# An antibody Fv against a gamma-glutamylcyclotransferase family protein

The antibody covered a mixed surface on a gamma-glutamylcyclotransferase family protein from Seleniivibrio: strands bearing aromatic side chains, a short piece of helix, and loops with both hydrophobic and charged residues.

Target sequence: MKKIFVYGSLMSGLDTDGNMNGAKLVHADCRTLHKYAMYIYEDYPFIFEGRSNYQIKGELYEVPADVLKHLDAYEGDFYFRKLAEIECGEETVSAFVYFGRGHFFGMKEVKGGDYRAFRGKDGN

Starting antibody: VH: QVQLVQSGPEVKKPGASVKVSCKASGYDILYEYMSWVRQAPGQGLEWLGWILALFRKTNYAQKFQGRVTMTTDTSTSTASMELRSLRSDDTAVYYCARTEVSSLLSGGDVMAIGFDPWGQGTLVTVSS VL: DIQMTQSPVSLSASVGDRVTITCRASQSIGSNLNWYQQKPGRAPKLLIYYASNLHTGGPSRFSGRGSETEFSLTISSLQPEDFATYYCQQDSVDLSTFGQGTKLEIK

Modelled complex:
Amino acid sequence: MKKIFVYGSLMSGLDTDGNMNGAKLVHADCRTLHKYAMYIYEDYPFIFEGRSNYQIKGELYEVPADVLKHLDAYEGDFYFRKLAEIECGEETVSAFVYFGRGHFFGMKEVKGGDYRAFRGKDGN
Amino acid sequence: QVQLVQSGPEVKKPGASVKVSCKASGYDILYEYMSWVRQAPGQGLEWLGWILALFRKTNYAQKFQGRVTMTTDTSTSTASMELRSLRSDDTAVYYCARTEVSSLLSGGDVMAIGFDPWGQGTLVTVSS
Amino acid sequence: DIQMTQSPVSLSASVGDRVTITCRASQSIGSNLNWYQQKPGRAPKLLIYYASNLHTGGPSRFSGRGSETEFSLTISSLQPEDFATYYCQQDSVDLSTFGQGTKLEIK
């Protein structure tokens, strides 16, 4: 089982395609220890190193190896995965996080790094 | 080192098509915009459009809409531009150029920061 | 359509002179303006991006300023290698437009 931090479409209530089937939600209210920047492109969020704007809000899961392999394929060429420190309550844990590749015209910053709040105006 | 190396010069008759290729090295063309720019003899620079391979997106200047096709082959790191229905006033040097974007500017927004590097240019001559 | 108009079209100056080239946009473009140098038979070279940022490795004698519709490129002390044509460029997601160029000849 590996720990993964998700901040976008894979979060609970947003994973309509079942990409997180077989994953166990550990904490629903987490944030990255370090600050990053979040952008939206084509309705999907991307976080980037190199700018230290805010902590990223998201959820912590445990995933079996086969689910992690599926997620790597699902994220495809758009993201790469690396370890980051995640705060969940008073605990800090290492978890995998998907970071965006490249910057593109039309990206819009999600100030505050909270994709669920950004999506909240859509009612889901 | 980032480099763009273009195909050799072309001589074409009016009504023909030309395809200019641009091989990139030192970076992954999947994640970067590639622009095409031309320069007629003794004239200024004219932008034709850009392609972004990752999202299969193209954006062509209105003047060339319907006559230009831009493609990429990421397995060979090659961008290509095809210009159809050639006329004598299409005689020019054609350049590929990596279009850079950045989020390092004030406010955190993603902004265009210019074309760098450029290919060496490809002379296309259209004559009867 | 955004038109970019450069002034002057050409100029002659001596080594050591301070020269200024201007670029006017037909509508506001914020600071989305780049400057290029092109020598005969060569591809253009990026000098200044986002109105005032010197591109990495560029000589410090080059500077840019301006915003909205009025921009300038200044060479503080002209060198023999600065003989070239200079282009401004408006650069946006939908359209990129170059000025007609300014040819700088060194006496």

All structures and binding outcomes here were predicted by computer, and none was measured. Numbering runs sequentially along each chain, without an antibody numbering scheme. Antibody residues are marked heavy or light.

At the start, heavy CDR1 lay against target Asp77, Arg101, Phe104 and Phe105. Heavy CDR2 covered target Tyr41, Phe78 and Phe104, while heavy CDR3 reached from target Phe105 across to Tyr39 and Arg51.

## 1. Heavy leucine 104 to proline and light serine 96 to tryptophan

Heavy Leu104 only grazed target Arg51, and light Ser96 had no lasting contact. Probably, the two mutations left the antibody binding more tightly, as modelled, and this design became the running best.

Heavy Pro104 rested against target Tyr39, Phe48 and His103 and made a backbone hydrogen bond to Arg51. Light Trp96 reached target Phe105, which lost its contacts with heavy Thr99 and light Val93. Both new rings may have helped cover aromatic surface, but their contributions could not be separated.

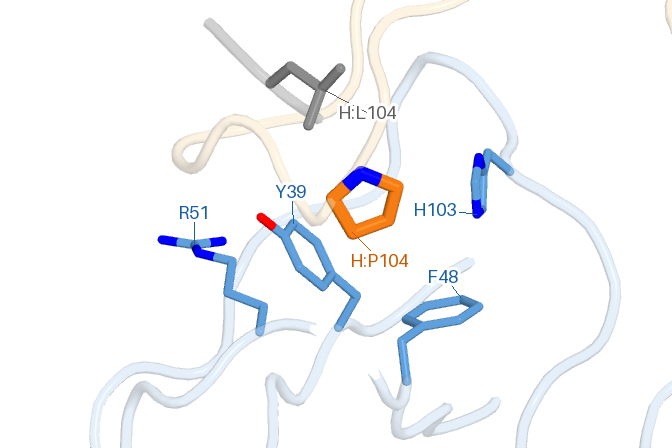
Heavy leucine 104 to proline near target Tyr39, Phe48, Arg51 and His103, with the earlier antibody laid onto the new pose, the old side chain gray, the new one orange and target residues blue. In every panel, a dashed line is a polar contact in that particular model; the text counts only contacts that most of the models share.

## 2. Light valine 93 to tyrosine

Light Val93 no longer touched the target consistently. In silico, tyrosine was expected to leave affinity about the same, and the running best stood. The larger side chain found no steady partner either, which likely explained the result.

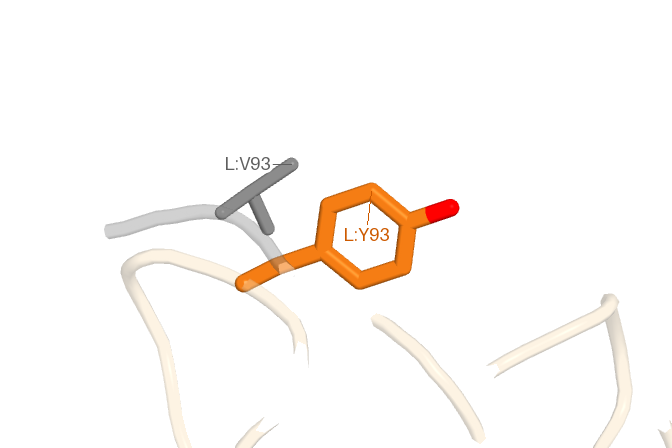
Light valine 93 to tyrosine, with no target residue near enough to draw.

## 3. Heavy proline 104 to glutamine

Heavy Pro104 contacted target Tyr39, Phe48, Arg51 and His103. When glutamine was introduced into the running best, predicted binding was essentially unchanged, so proline stayed.

Glutamine held none of those contacts steadily. That they could vanish so cheaply hinted that light Trp96 had mattered more in the first design, although it was never tested alone.

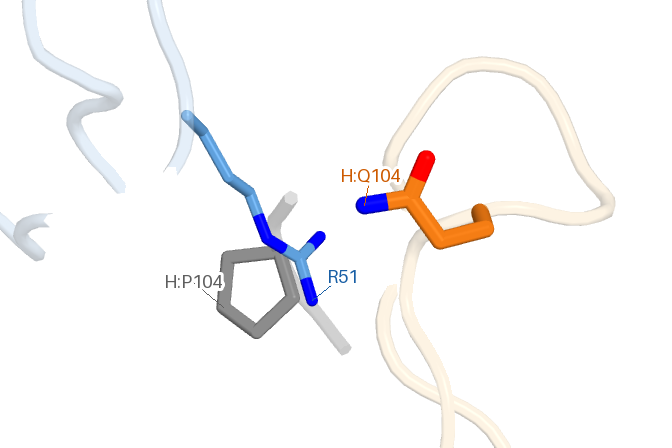
Heavy proline 104 to glutamine near target Arg51, with the earlier antibody laid onto the new pose.

## 4. Heavy valine 101 to tyrosine

Heavy Val101 sat against target His103 and Phe105. By prediction, tyrosine probably left the antibody binding far less tightly, and it was discarded. The complex could not be modelled with confidence, so new contacts were unknown. Plausibly, the ring was too large for the space beside this target loop.

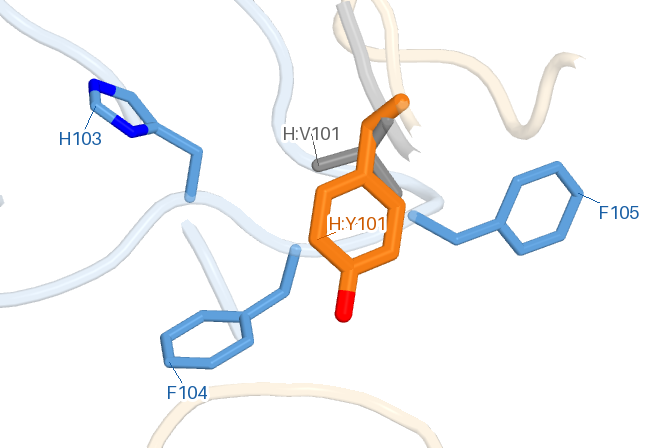
Heavy valine 101 to tyrosine beside target His103, Phe104 and Phe105.

## 5. Heavy valine 110 to aspartate

Heavy Val110 nestled among target His103, Phe104 and Met107. In silico, aspartate was expected to lower affinity sharply, and valine was retained. No reliable pose emerged. Burying a carboxylate among largely nonpolar side chains would strip away its water with little compensation, a likely source of the penalty.

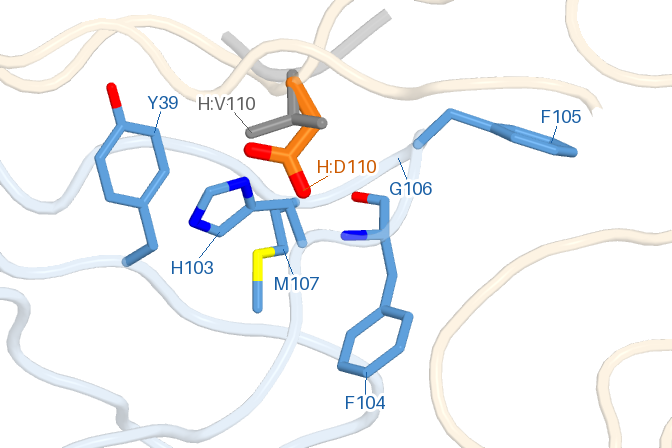
Heavy valine 110 to aspartate, laid onto the earlier pose, with target Tyr39 and His103 through Met107.

## 6. Heavy leucine 105 to isoleucine

Heavy Leu105 leaned on target Gly50 and Arg51. When isoleucine took its place, predicted binding hardly moved, and the mutation was not kept. Isoleucine touched target Arg51 and made a backbone hydrogen bond to it, apparently an even trade between similar residues.

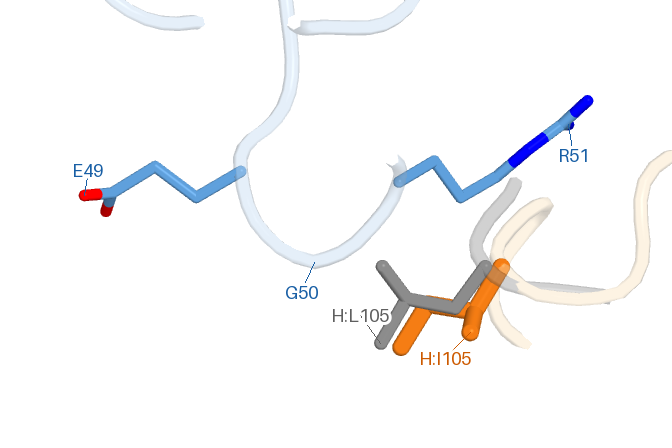
Heavy leucine 105 to isoleucine near target Glu49, Gly50 and Arg51.

## 7. Heavy tyrosine 33 to phenylalanine

Heavy Tyr33 pressed against target Phe104 and Phe105 and hydrogen-bonded to the latter's backbone. Probably, phenylalanine left the modelled antibody binding much less tightly, and the running best stood.

The pose was too uncertain to interpret. Since only a hydroxyl had been removed, a wholly nonpolar ring may have been a poor neighbour for the target's polar backbone.

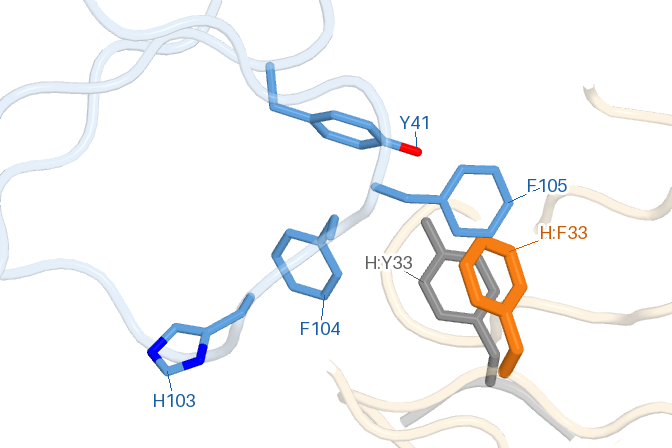
Heavy tyrosine 33 to phenylalanine, laid onto the earlier pose, with target Tyr41, His103, Phe104 and Phe105.

## 8. Heavy tyrosine 33 to histidine

This mutation replaced the same tyrosine, with its contacts to target Phe104 and Phe105. In silico, histidine was expected to raise affinity, and the design became the running best.

Heavy His33 lay against target Phe105 without the hydrogen bond, so that bond was dispensable. Heavy Leu52 gained contact with target Tyr41 and heavy Phe55 with target Glu42, while heavy Trp50 lost target Phe105. A smaller ring that remained polar may have suited the site while letting heavy CDR2 settle differently.

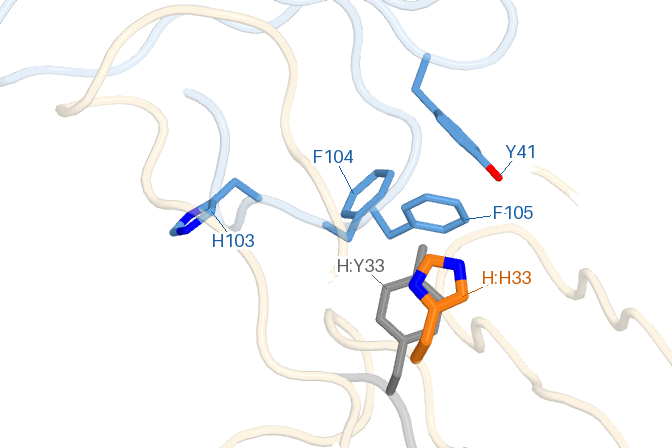
Heavy tyrosine 33 to histidine with target Tyr41, His103, Phe104 and Phe105.

## 9. Heavy valine 101 to leucine and heavy proline 104 to phenylalanine

Heavy Val101 touched target His103 and Phe105, and heavy Pro104 touched target Tyr39, Phe48 and His103. When both mutations entered the running best, predicted binding was greatly weakened, and neither was kept.

Heavy Leu101 met target His103, Phe104 and Phe105, while heavy Phe104 met target Tyr39, Phe48 and Gly50. Farther away, heavy Tyr31 lost its packing against target Asp77, and heavy Phe55 lost target Glu42. The added bulk may have shifted the antibody, though neither mutation could be blamed alone.

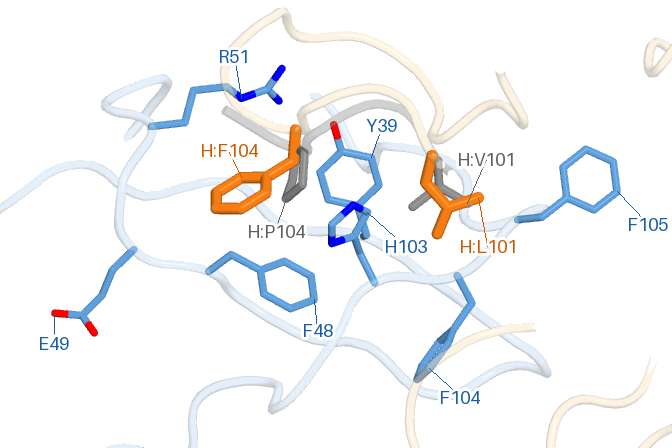
Heavy valine 101 to leucine and proline 104 to phenylalanine, with target Tyr39, Phe48, Glu49, Arg51 and His103 through Phe105.

## 10. Heavy tyrosine 31 to lysine and heavy valine 101 to phenylalanine

Heavy Tyr31 lay against target Asp77 and Arg101, hydrogen-bonding to the aspartate's backbone, and heavy Val101 adjoined target His103 and Phe105. Probably, the pair left the antibody binding far less tightly, as computed, and both were dropped.

No trustworthy pose was found. Crowding at heavy position 101 would fit the earlier designs, but losing the contacts of heavy Tyr31 could also have contributed.

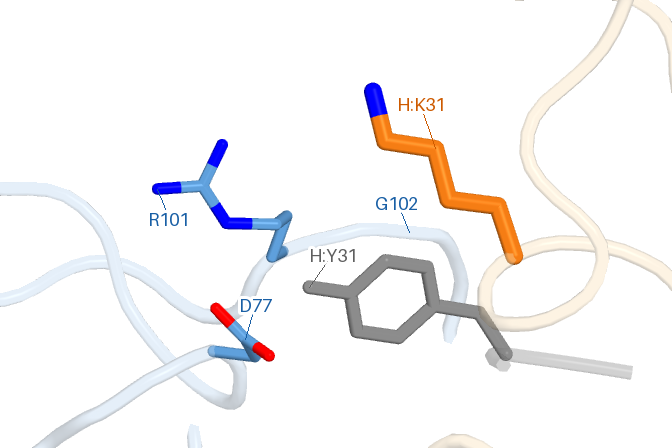
Heavy tyrosine 31 to lysine near target Asp77, Arg101 and Gly102.

## 11. Heavy valine 101 to serine

Heavy Val101 still rested on target His103 and Phe105. In silico, serine was expected to increase affinity, making this design the running best.

Heavy Ser101 touched target Phe104 and Phe105 and hydrogen-bonded to the latter's backbone. Heavy Trp50 and Thr99 regained target Phe105 and heavy Tyr31 reached target Gly102, although heavy Val110 lost target His103. A small polar residue seemingly satisfied the backbone while leaving its neighbours room, consistent with the poor showing of every design carrying a larger one.

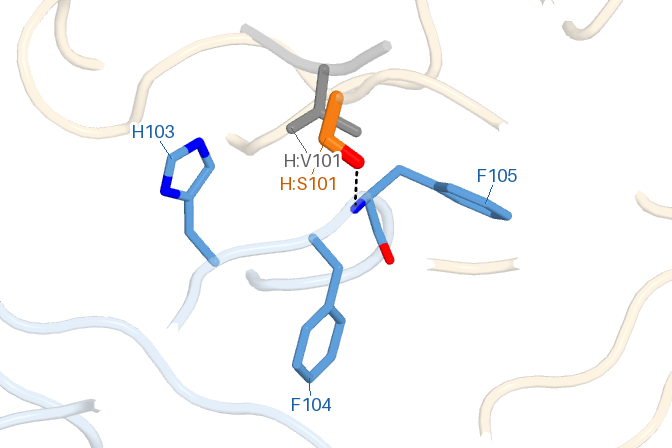
Heavy valine 101 to serine beside target His103, Phe104 and Phe105.

## 12. Heavy serine 103 to valine

Heavy Ser103 only brushed target His103. When valine was introduced, predicted binding was weakened, so serine remained.

Valine contacted target Tyr39, Arg51 and His103, and heavy Pro104 and Leu105 gained backbone hydrogen bonds to target Arg51. However, heavy Pro104 lost its packing and backbone hydrogen bond with target Tyr39, and heavy Tyr31 lost target Gly102. The new contacts may have displaced a more favorable loop arrangement.

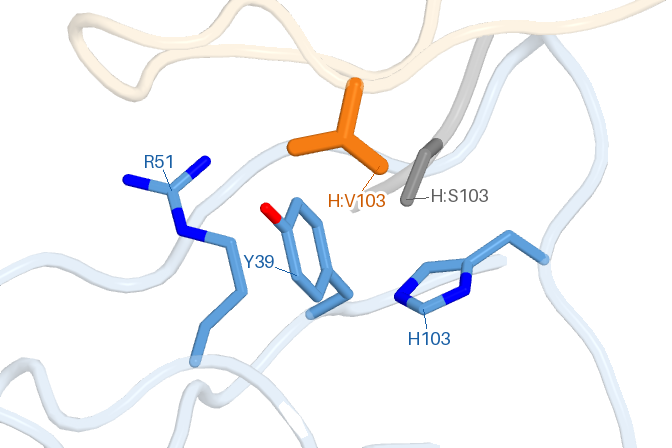
Heavy serine 103 to valine with target Tyr39, Arg51 and His103.

## 13. Heavy leucine 105 to glutamate

Heavy Leu105 now touched target Gly50. Probably, glutamate left the modelled antibody binding just as tightly, and leucine stayed. Glutamate made a backbone hydrogen bond to target Arg51 but no salt bridge, while heavy Pro104 lost target Phe48. As with isoleucine, the side chain's identity appeared to matter little.

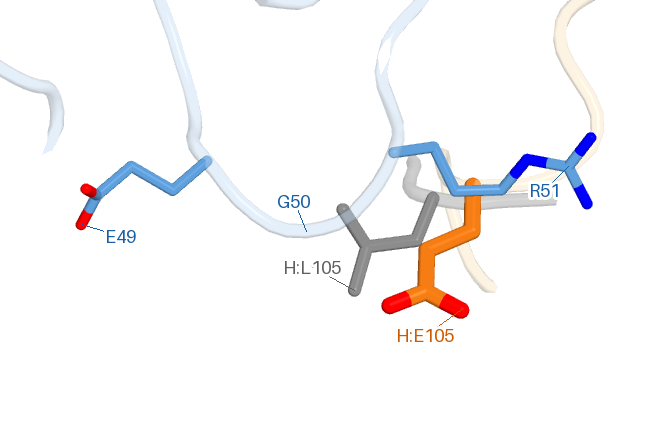
Heavy leucine 105 to glutamate near target Glu49, Gly50 and Arg51.

## 14. Light valine 93 to tyrosine

With heavy His33 and Ser101 now present, light Val93 still lacked a steady contact. In silico, tyrosine was again not expected to alter affinity, and it was not adopted. It too failed to engage the target, suggesting that this position remained peripheral.

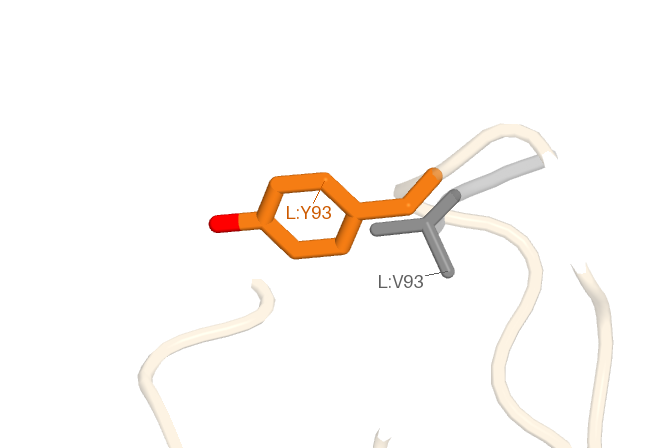
Light valine 93 to tyrosine, with no target residue within drawing distance.

## 15. Heavy glutamate 100 to alanine and light aspartate 94 to glutamate

Neither original residue touched the target consistently. When both mutations were introduced, predicted binding was essentially unchanged, and the running best stood. Neither replacement formed a lasting contact, which likely explained why even removing a charge had little effect.

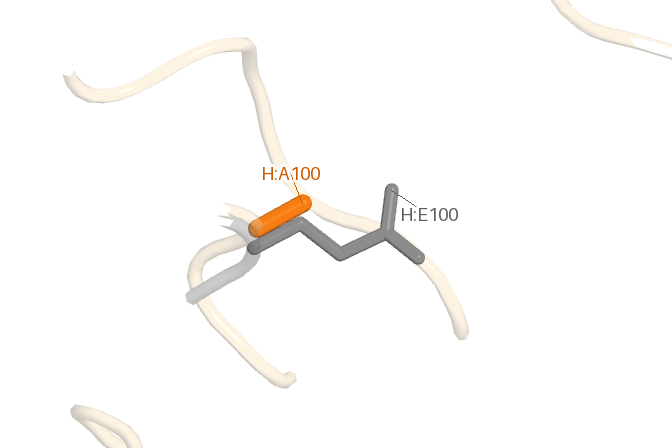
Heavy glutamate 100 to alanine, with no target residue close enough to show.

## The overall best and what the target wants

Design 11 was the overall best, carrying heavy His33, Ser101 and Pro104 and light Trp96. Its predicted binding was far better than the starting antibody's, and its interface was modelled with confidence.

Final antibody: VH: QVQLVQSGPEVKKPGASVKVSCKASGYDILYEHMSWVRQAPGQGLEWLGWILALFRKTNYAQKFQGRVTMTTDTSTSTASMELRSLRSDDTAVYYCARTESSSPLSGGDVMAIGFDPWGQGTLVTVSS VL: DIQMTQSPVSLSASVGDRVTITCRASQSIGSNLNWYQQKPGRAPKLLIYYASNLHTGGPSRFSGRGSETEFSLTISSLQPEDFATYYCQQDSVDLWTFGQGTKLEIK

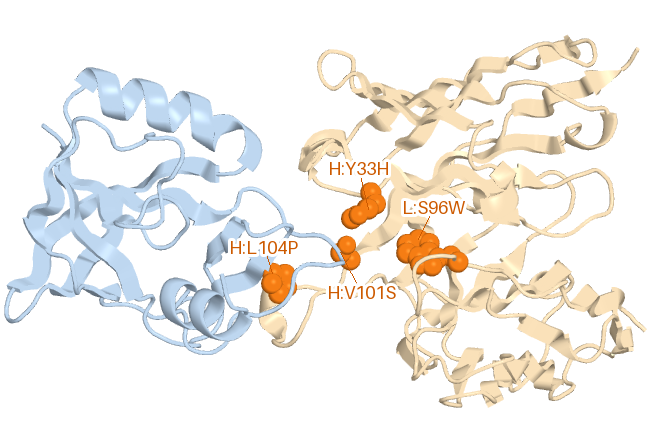
The final complex, with the target pale blue, the antibody pale orange and side chains that differ from the start as orange spheres.

The predictions favored a close fit around target Phe104 and Phe105. Heavy Trp50, Leu52, Leu54, Phe55, Val110 and Ala112 and light Trp96 supplied hydrophobic cover there. Within that cover, the best choices were a compact polar ring at heavy position 33 and a small hydrogen-bonding residue at heavy position 101.

Around this core, heavy Tyr31 held target Asp77 and Arg101, heavy Lys57 formed a salt bridge with target Glu42, and heavy Asp109 formed one with target Lys108, although none was tested alone. Heavy position 103 favored serine over valine. Heavy positions 104 and 105 and light position 93 tolerated the single mutations tried.

The predictions argued against bulk at heavy position 101, a negative charge at heavy position 110 and a wholly nonpolar ring at heavy position 33. They also disfavored designs that gained local contacts while disturbing others across the interface.